# Minibinder variants against an Actinomycetes YCII-related domain-containing protein

The target is a YCII-related domain-containing protein from Actinomycetes, or possibly one domain of it.

Target sequence: MRFMLLLKGDPQVDATEGVAADAVAGPLPPTELIQGMNDYMAELVKAGVLLAAEGLFDSSQGARVVYANGRKSVVDGPFAEAKELVAGFYMIQVSSKEEAIEWAKRCPVELAVQGTNQEAVIEIRQVAEMDELPTATPEQIEEERRLREQLPS

Starting binder sequence: SEALIRQTNATMMVLLFAQRLAAQGEMTETYIQRAVKLLRENGVPERKVRYFERVFRELLAEQQ

Folding the sequences together gives this model.
Amino acid sequence: MRFMLLLKGDPQVDATEGVAADAVAGPLPPTELIQGMNDYMAELVKAGVLLAAEGLFDSSQGARVVYANGRKSVVDGPFAEAKELVAGFYMIQVSSKEEAIEWAKRCPVELAVQGTNQEAVIEIRQVAEMDELPTATPEQIEEERRLREQLPS
Amino acid sequence: SEALIRQTNATMMVLLFAQRLAAQGEMTETYIQRAVKLLRENGVPERKVRYFERVFRELLAEQQ
Repeated sequence: MRFMLLLKGDPQVDATEGVAADAVAGPLPPTELIQGMNDYMAELVKAGVLLAAEGLFDSSQGARVVYANGRKSVVDGPFAEAKELVAGFYMIQVSSKEEAIEWAKRCPVELAVQGTNQEAVIEIRQVAEMDELPTATPEQIEEERRLREQLPS
Repeated sequence: SEALIRQTNATMMVLLFAQRLAAQGEMTETYIQRAVKLLRENGVPERKVRYFERVFRELLAEQQ
């Protein structure tokens, strides 16, 4: 089973919180957080469960292709849906949802919000597997396998 | 590899904090300079660091 662990920002924080006149010391990731995240990712690698990990820019660097009224259009970011901010992800290969949850709990994200009333959220989403879909045909499963083999390794 | 781990996590954490600041209109020149330094110290390639810097400067300009 594959799961995405989505590292989400929480923009519901009051604009006056965590920002001091000395923004020099406050807004940067603390060294403890960086070290803790490095140790965490190293444990994922050592356990052999890590498939991919990447950071993501916010929607200001993104776009949407929208189909509406019989037309496709492109809408450049940013987008106002603050609750959907994703800073990065880990993709993991595990045997159960419970194992994915245990891995997510070990991530030291609390260090990102230390001394604030902000939330640090890891959202756990299961990757849909073509061979587990009730409507997938053997031909569709084989076609997905061939296409995945064409991806860079 | 340990180098890839450091680069990936420094990137994620810088982006997490940048997103929080930008969402509140609180991106600053000081953050940009310090984030760039942090990315370099964690071995992020210079081309990628410059791309991050450009994006963050665009966010700062849009707050005006």

All structures and all effects of sequence changes are computed, not measured.

Step 1. Predicted binding after Leu21→Met is better than that of the starting design. In helix 1 of the binder, Leu21 only grazes target Pro27, whereas methionine rests against it, probably because the unbranched chain reaches farther. Binder Val14 also meets target Pro29, and binder Gln19 shifts from target Ala87 toward Phe57 and the Asp58 backbone, while binder Met13 loses target Ile34. This variant becomes the current lead.

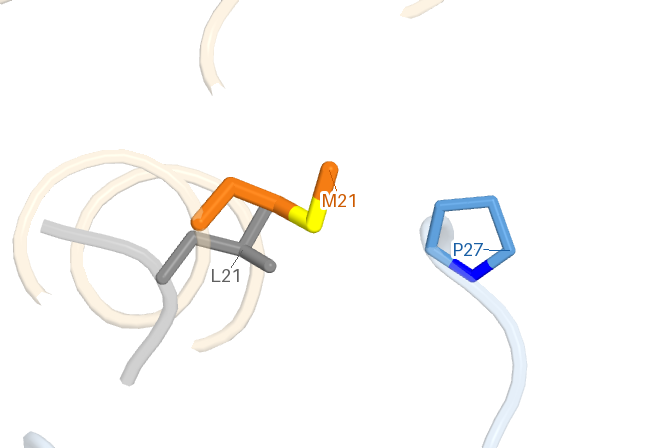
Leu21→Met beside target Pro27, with the old side chain in gray, the new one in orange and the target in blue. Throughout, dashed lines are the polar contacts of just the one model drawn; the text goes by what most predictions agree on, which may be fewer bonds.

Step 2. The replacement here is Leu16→Met, and predicted binding holds. Both side chains lie against target Ala87 from helix 1, which suggests that either of these similarly sized hydrophobic residues can cover the spot. The current lead keeps Leu16.

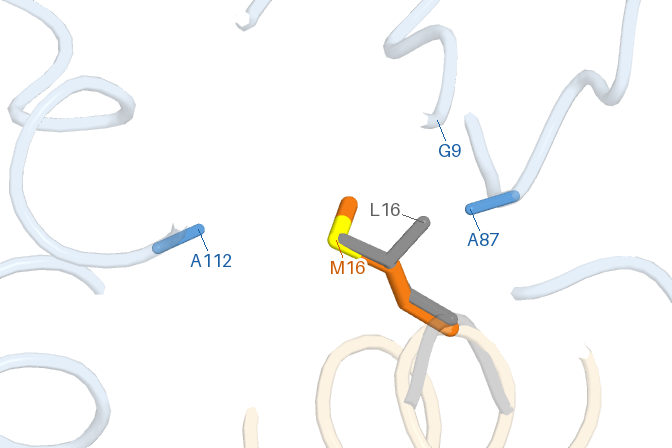
Leu16→Met with target Gly9, Ala87 and Ala112.

Step 3. If the binder acquires Arg34→Gly, the complex is expected to be about as stable as before. Removing this helix 2 side chain gives up most of its contact with target Leu28, and binder Met13, Val14 and Gln19 return to roughly their starting contacts. The arginine's packing therefore seems dispensable, although the current lead retains it.

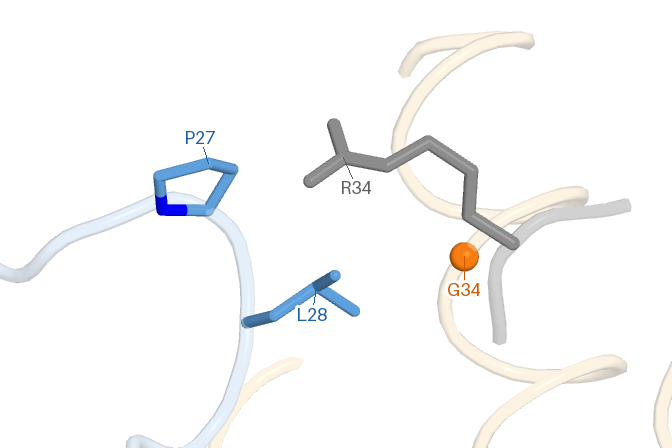
Arg34→Gly with target Pro27 and Leu28.

Step 4. The sequence containing Thr8→Ser is predicted to bind the target more loosely. Thr8, in helix 1, sits against target Met41 and Ala53, while serine only brushes Ala53. Binder Gln19 also loses its hydrogen bond to the backbone of target Asp58. Since serine keeps the hydroxyl, the likely cost is the missing methyl group, which suits these two nonpolar partners. Thr8 stays.

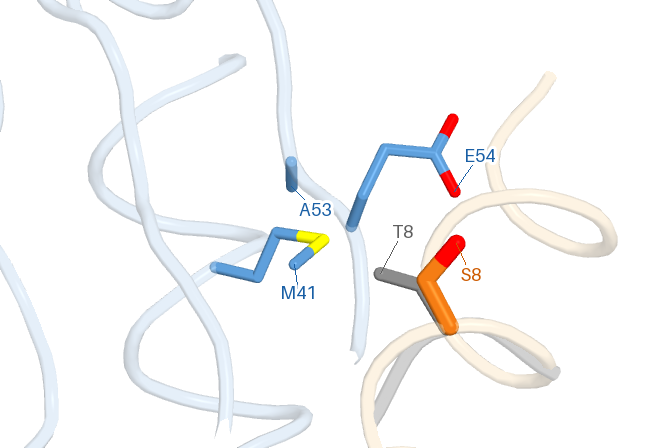
Thr8→Ser with target Met41, Ala53 and Glu54.

Step 5. The binder bearing Asn9→Leu is predicted to underperform the current lead by a wide margin. From helix 1, Asn9 forms hydrogen bonds with target Asn38, Tyr90 and the backbone of Met37. Leucine is similar in size, but its side chain can make none of these bonds. That is a plausible cause, though the variant has no reliable bound structure to inspect. Asn9 stays.

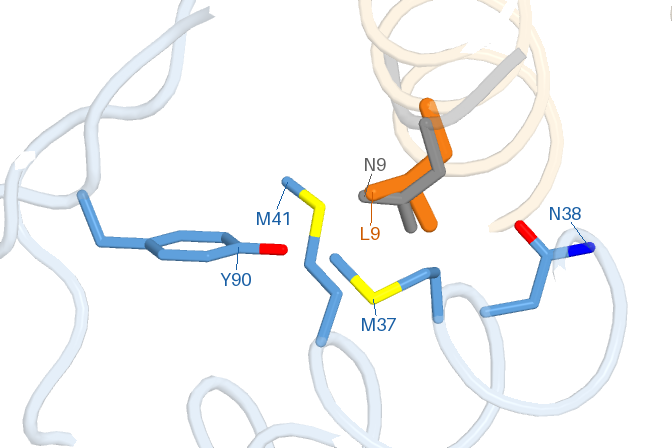
Asn9→Leu with target Met37, Asn38, Met41 and Tyr90.

Step 6. Computed binding after Phe17→Val is far worse than that of the current lead. The Phe17 ring projects from helix 1 onto the target loop from Gly26 to Pro30, and also reaches target Leu33 and Ala112. With valine, the binder cannot be placed on the target with confidence, presumably because so short a side chain leaves much of this broad nonpolar surface uncovered. Phe17 is retained.

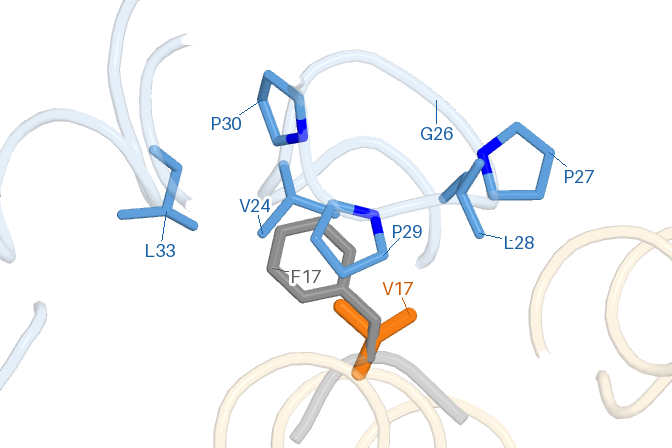
Phe17→Val with target Gly26, Pro27, Leu28, Pro29, Pro30 and Leu33.

Step 7. With Leu59→Lys as the replacement, predicted binding improves. Leu59, in helix 3, makes only glancing contact with target Ser60 and Gln61. Lysine forms a salt bridge with target Asp58 and a hydrogen bond with Ser60, so a long, positively charged side chain appears to suit this polar patch. Elsewhere, binder Met13 regains target Ile34, while binder Gln19 loses target Phe57 and its bond to the Asp58 backbone. Lys59 joins Met21 in the current lead.

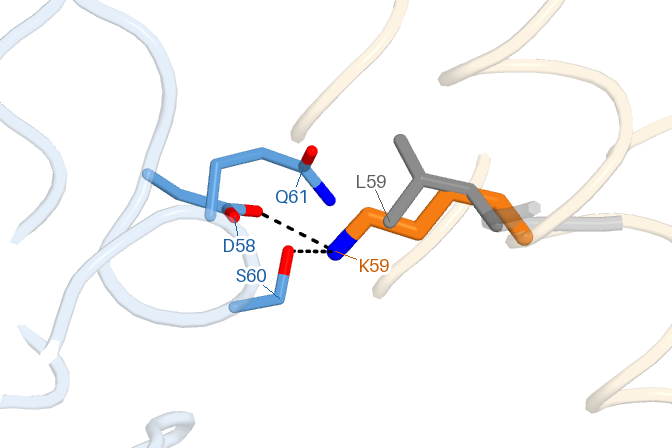
Leu59→Lys with target Asp58, Ser60 and Gln61.

Step 8. Should the binder acquire Met12→Pro, the modelled complex is far less stable. Met12 lies in the middle of helix 1 and covers target strand residues Ala53, Glu54, Gly88 and Tyr90. The proline variant yields no dependable bound arrangement. Proline lacks both methionine's reach and the backbone NH that a helix uses for hydrogen bonding, so it may spoil the packing and the helix together. Met12 stays.

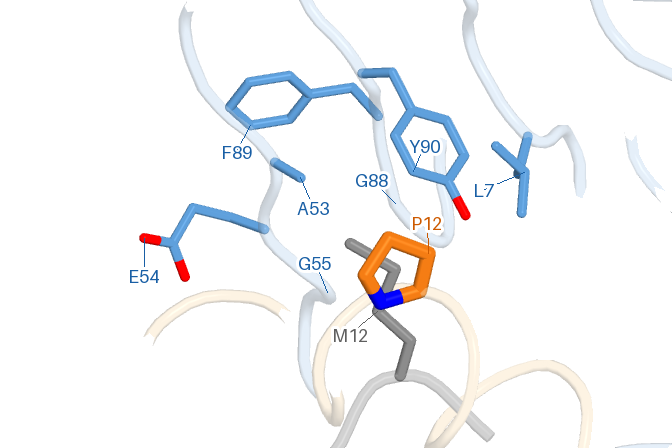
Met12→Pro with target Ala53, Glu54, Gly88 and Tyr90.

Step 9. The sequence containing Ala23→Arg is predicted to bind with about the same tightness. Near the end of helix 1, Ala23 touches target Pro11, and arginine keeps that contact while extending to target Leu85. There seems to be room for a larger residue, but the added contact brings no evident benefit. The current lead keeps Ala23.

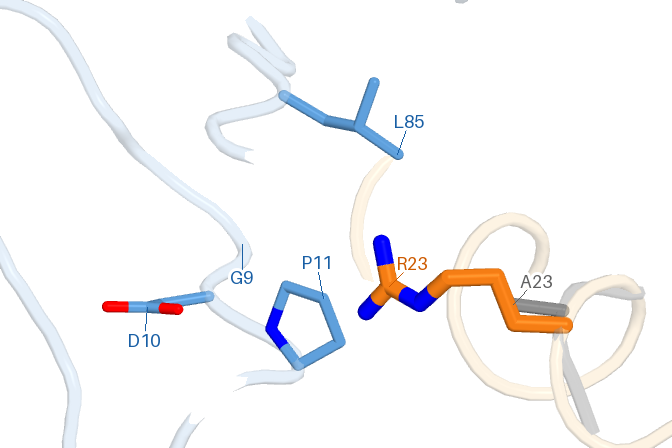
Ala23→Arg with target Gly9, Asp10, Pro11 and Leu85.

Step 10. The binder bearing Met12→Tyr/Gln19→Arg falls far short of the current lead in the predictions. Both positions are in helix 1: Met12 covers the target's strands, and Gln19 hydrogen-bonds to the backbone of target Leu56 and leans on Asp58. How the variant would sit on the target is uncertain. A rigid tyrosine may crowd the strands, or arginine may fail to reproduce the backbone bond, but the two effects cannot be separated. Neither replacement is kept.

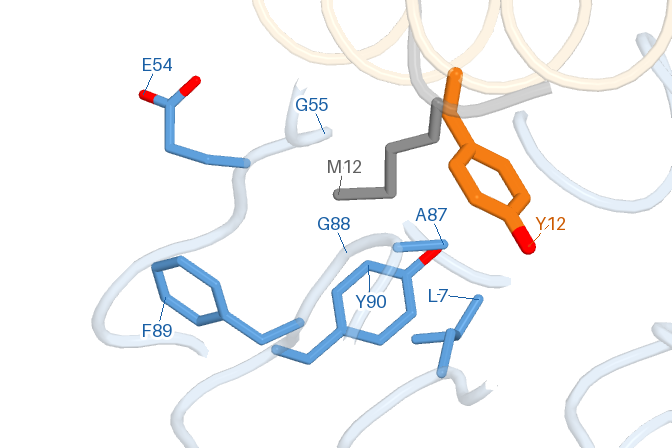
Met12→Tyr with target Leu7, Glu54, Gly55, Gly88 and Tyr90.

Step 11. Predicted binding after Glu26→Leu is better than that of the current lead. Position 26 lies in the binder loop between helices 1 and 2, where neither residue makes lasting contact with the target. Binder Gln19 recovers target Phe57 and the bond to the Asp58 backbone, while binder Phe17 loses target Pro30. The effect may be indirect, and the contacts do not establish its cause. Leu26 is carried forward with Met21 and Lys59.

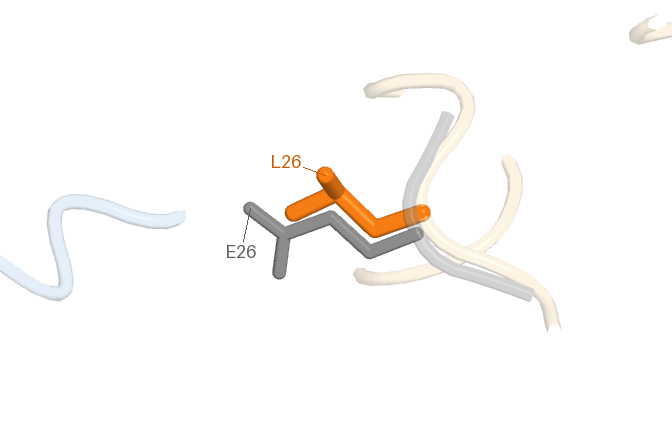
Glu26→Leu, with no target residue near enough to be drawn.

Step 12. This step concerns Asn42→His, with which computed binding holds steady. In helix 2, Asn42 scarcely reaches target Ile34, whereas the histidine ring settles against it. As in step 9, a fuller contact does not translate into a better design, and Asn42 stays.

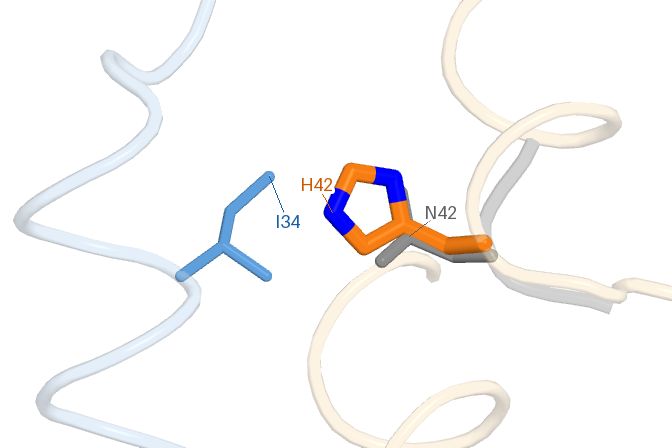
Asn42→His with target Ile34.

Step 13. If the binder takes on Asn9→Gly, the complex is expected to be far less stable. Glycine retains only a faint contact with target Asn38, losing the hydrogen bonds to target Met37, Asn38 and Tyr90 and the packing against Met41. Binder Met13 and Arg20 also part from target Ile34 and Val13, respectively. Glycine may loosen helix 1, but helix-friendly leucine also fares badly here, so loss of the amide's hydrogen bonds best fits both results. Asn9 remains.

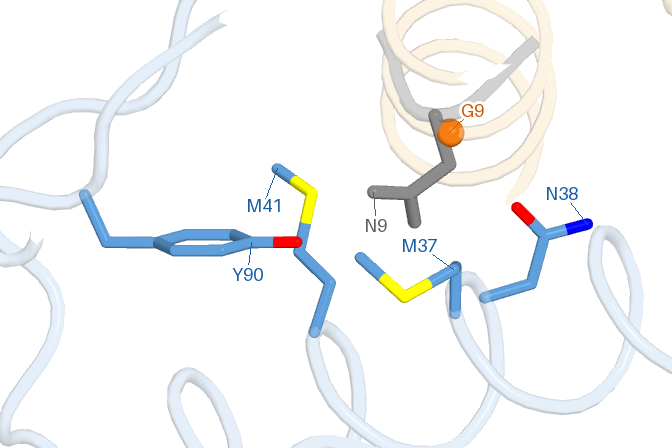
Asn9→Gly with target Met37, Asn38, Met41 and Tyr90.

Step 14. The sequence containing Tyr31→Gln is predicted to bind much more loosely. From helix 2, Tyr31 lies against target Pro27 and Leu28 and hydrogen-bonds to the Pro27 backbone. Glutamine keeps only the packing against Pro27. Helix 1 contacts also shift, with gains at binder Leu16 and Phe17 and losses at Gln19 and Arg20. Tyrosine probably suits this target loop because it supplies both a flat ring and a well-placed hydroxyl. Tyr31 stays.

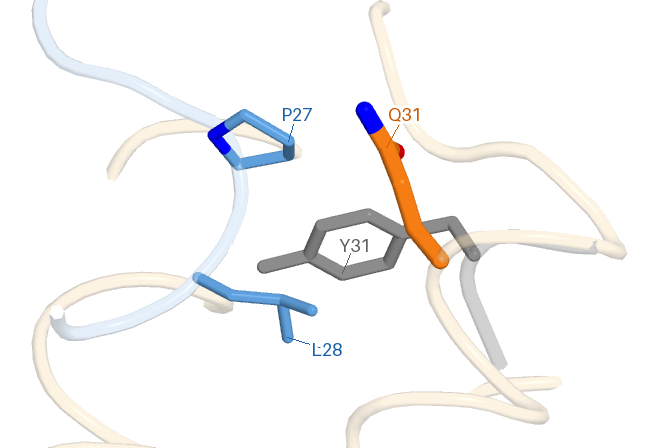
Tyr31→Gln with target Pro27 and Leu28.

Step 15. The binder bearing Thr8→Met is predicted to underperform the current lead. Methionine touches target Met41 and Ala53 just as threonine does, so the contacts alone do not explain the decline. With the smaller serine also worse, the site may prefer threonine's compact, branched shape. Thr8 is retained.

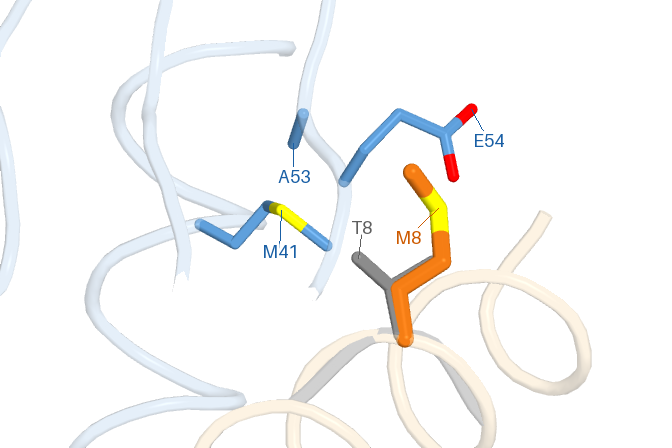
Thr8→Met with target Met41, Ala53 and Glu54.

Step 16. Modelled binding after Gln33→Glu/Tyr51→Glu is better than that of the current lead. Position 33, in helix 2, has no persistent target contact before or after, and position 51, in helix 3, touches target Phe57 with either side chain. Nearby, binder Phe56 takes over from Phe52 against target Phe57, and binder Glu58 gains a hydrogen bond to target Gln61. Helix 3 may be seated more favorably, but neither replacement can be credited alone. Both enter the current lead.

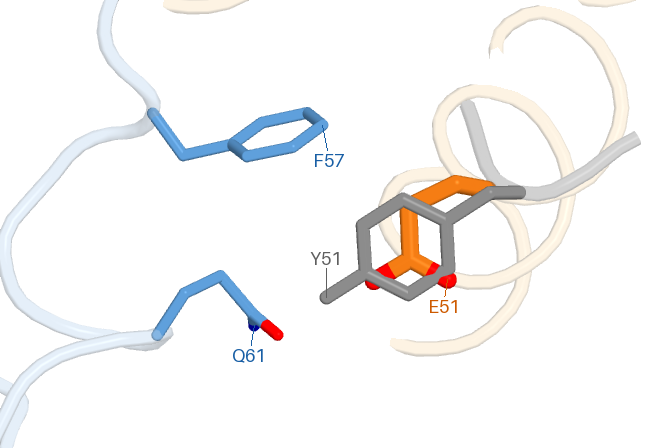
Tyr51→Glu with target Phe57 and Gln61.

Step 17. For the replacement Arg54→Leu, predicted binding holds. Arg54, in helix 3, hydrogen-bonds to target Gln61, while leucine makes no consistent contact. The bond appears expendable, perhaps because binder Val55 and Glu58 also engage that glutamine. The current lead keeps Arg54.

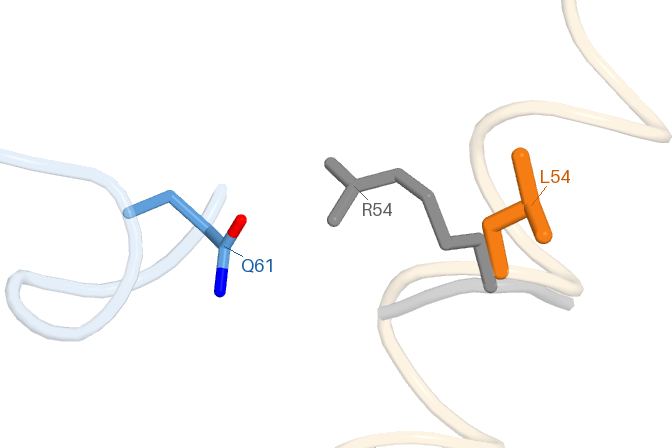
Arg54→Leu with target Gln61.

Step 18. If the current lead now acquires Phe17→Val, the complex is expected to be less stable. Valine still reaches target Pro27 and Pro29 but loses Leu28, Leu33 and Ala112, and binder Met13 loses target Ile34. New contacts from binder Met21 to target Pro27 and from binder Leu38 to target Leu28 do not make up the difference. The penalty is milder than in step 6, which suggests that the replacements adopted since then help hold the binder in place. Phe17 stays.

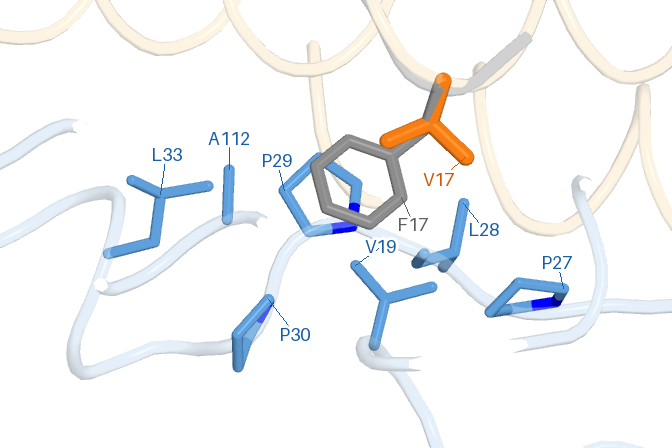
Phe17→Val with target Pro27, Leu28, Pro29, Leu33 and Ala112.

The best design overall is the one from step 16, carrying Leu21→Met/Glu26→Leu/Gln33→Glu/Tyr51→Glu/Leu59→Lys. Its predicted binding is far better than that of the starting design, and its interface is modelled with confidence.

Final binder sequence: SEALIRQTNATMMVLLFAQRMAAQGLMTETYIERAVKLLRENGVPERKVREFERVFREKLAEQQ

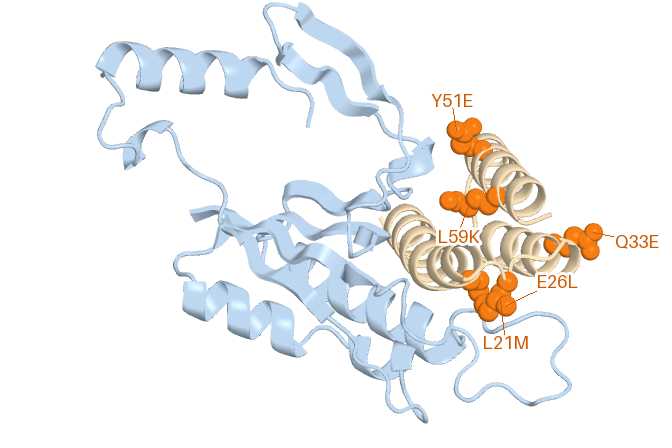
The whole final complex, with the target in pale blue, the binder in pale orange and the side chains that differ from the start as orange spheres.

Against this target, the predictions favor a binder whose helix 1 carries most of the interface. At binder position 9 they favor asparagine, whose amide bonds to target Met37, Asn38 and Tyr90. They also favor a compact threonine at position 8 and a methionine at position 12 across the target's strands. The proline-rich target loop from Pro27 to Pro30 is best served by the aromatic rings of binder Phe17 and Tyr31. Binder Gln19 adds bonds to the target backbone, although it is never varied alone.

Around this core, the predictions favor lysine at binder position 59, opposite target Asp58, and methionine at position 21, which in the final model lies against target Ala15 instead of Pro27. Binder Leu26 and the Glu33/Glu51 pair are also favored, for less certain reasons. Binder positions 16, 23, 34, 42 and 54 each tolerate the one alternative tried, so a contact gained or lost there says little by itself. The changes to avoid are removing the amide at position 9, trading the rings at 17 or 31 for smaller side chains, placing serine or methionine at 8, putting proline at 12, and combining Tyr12 with Arg19.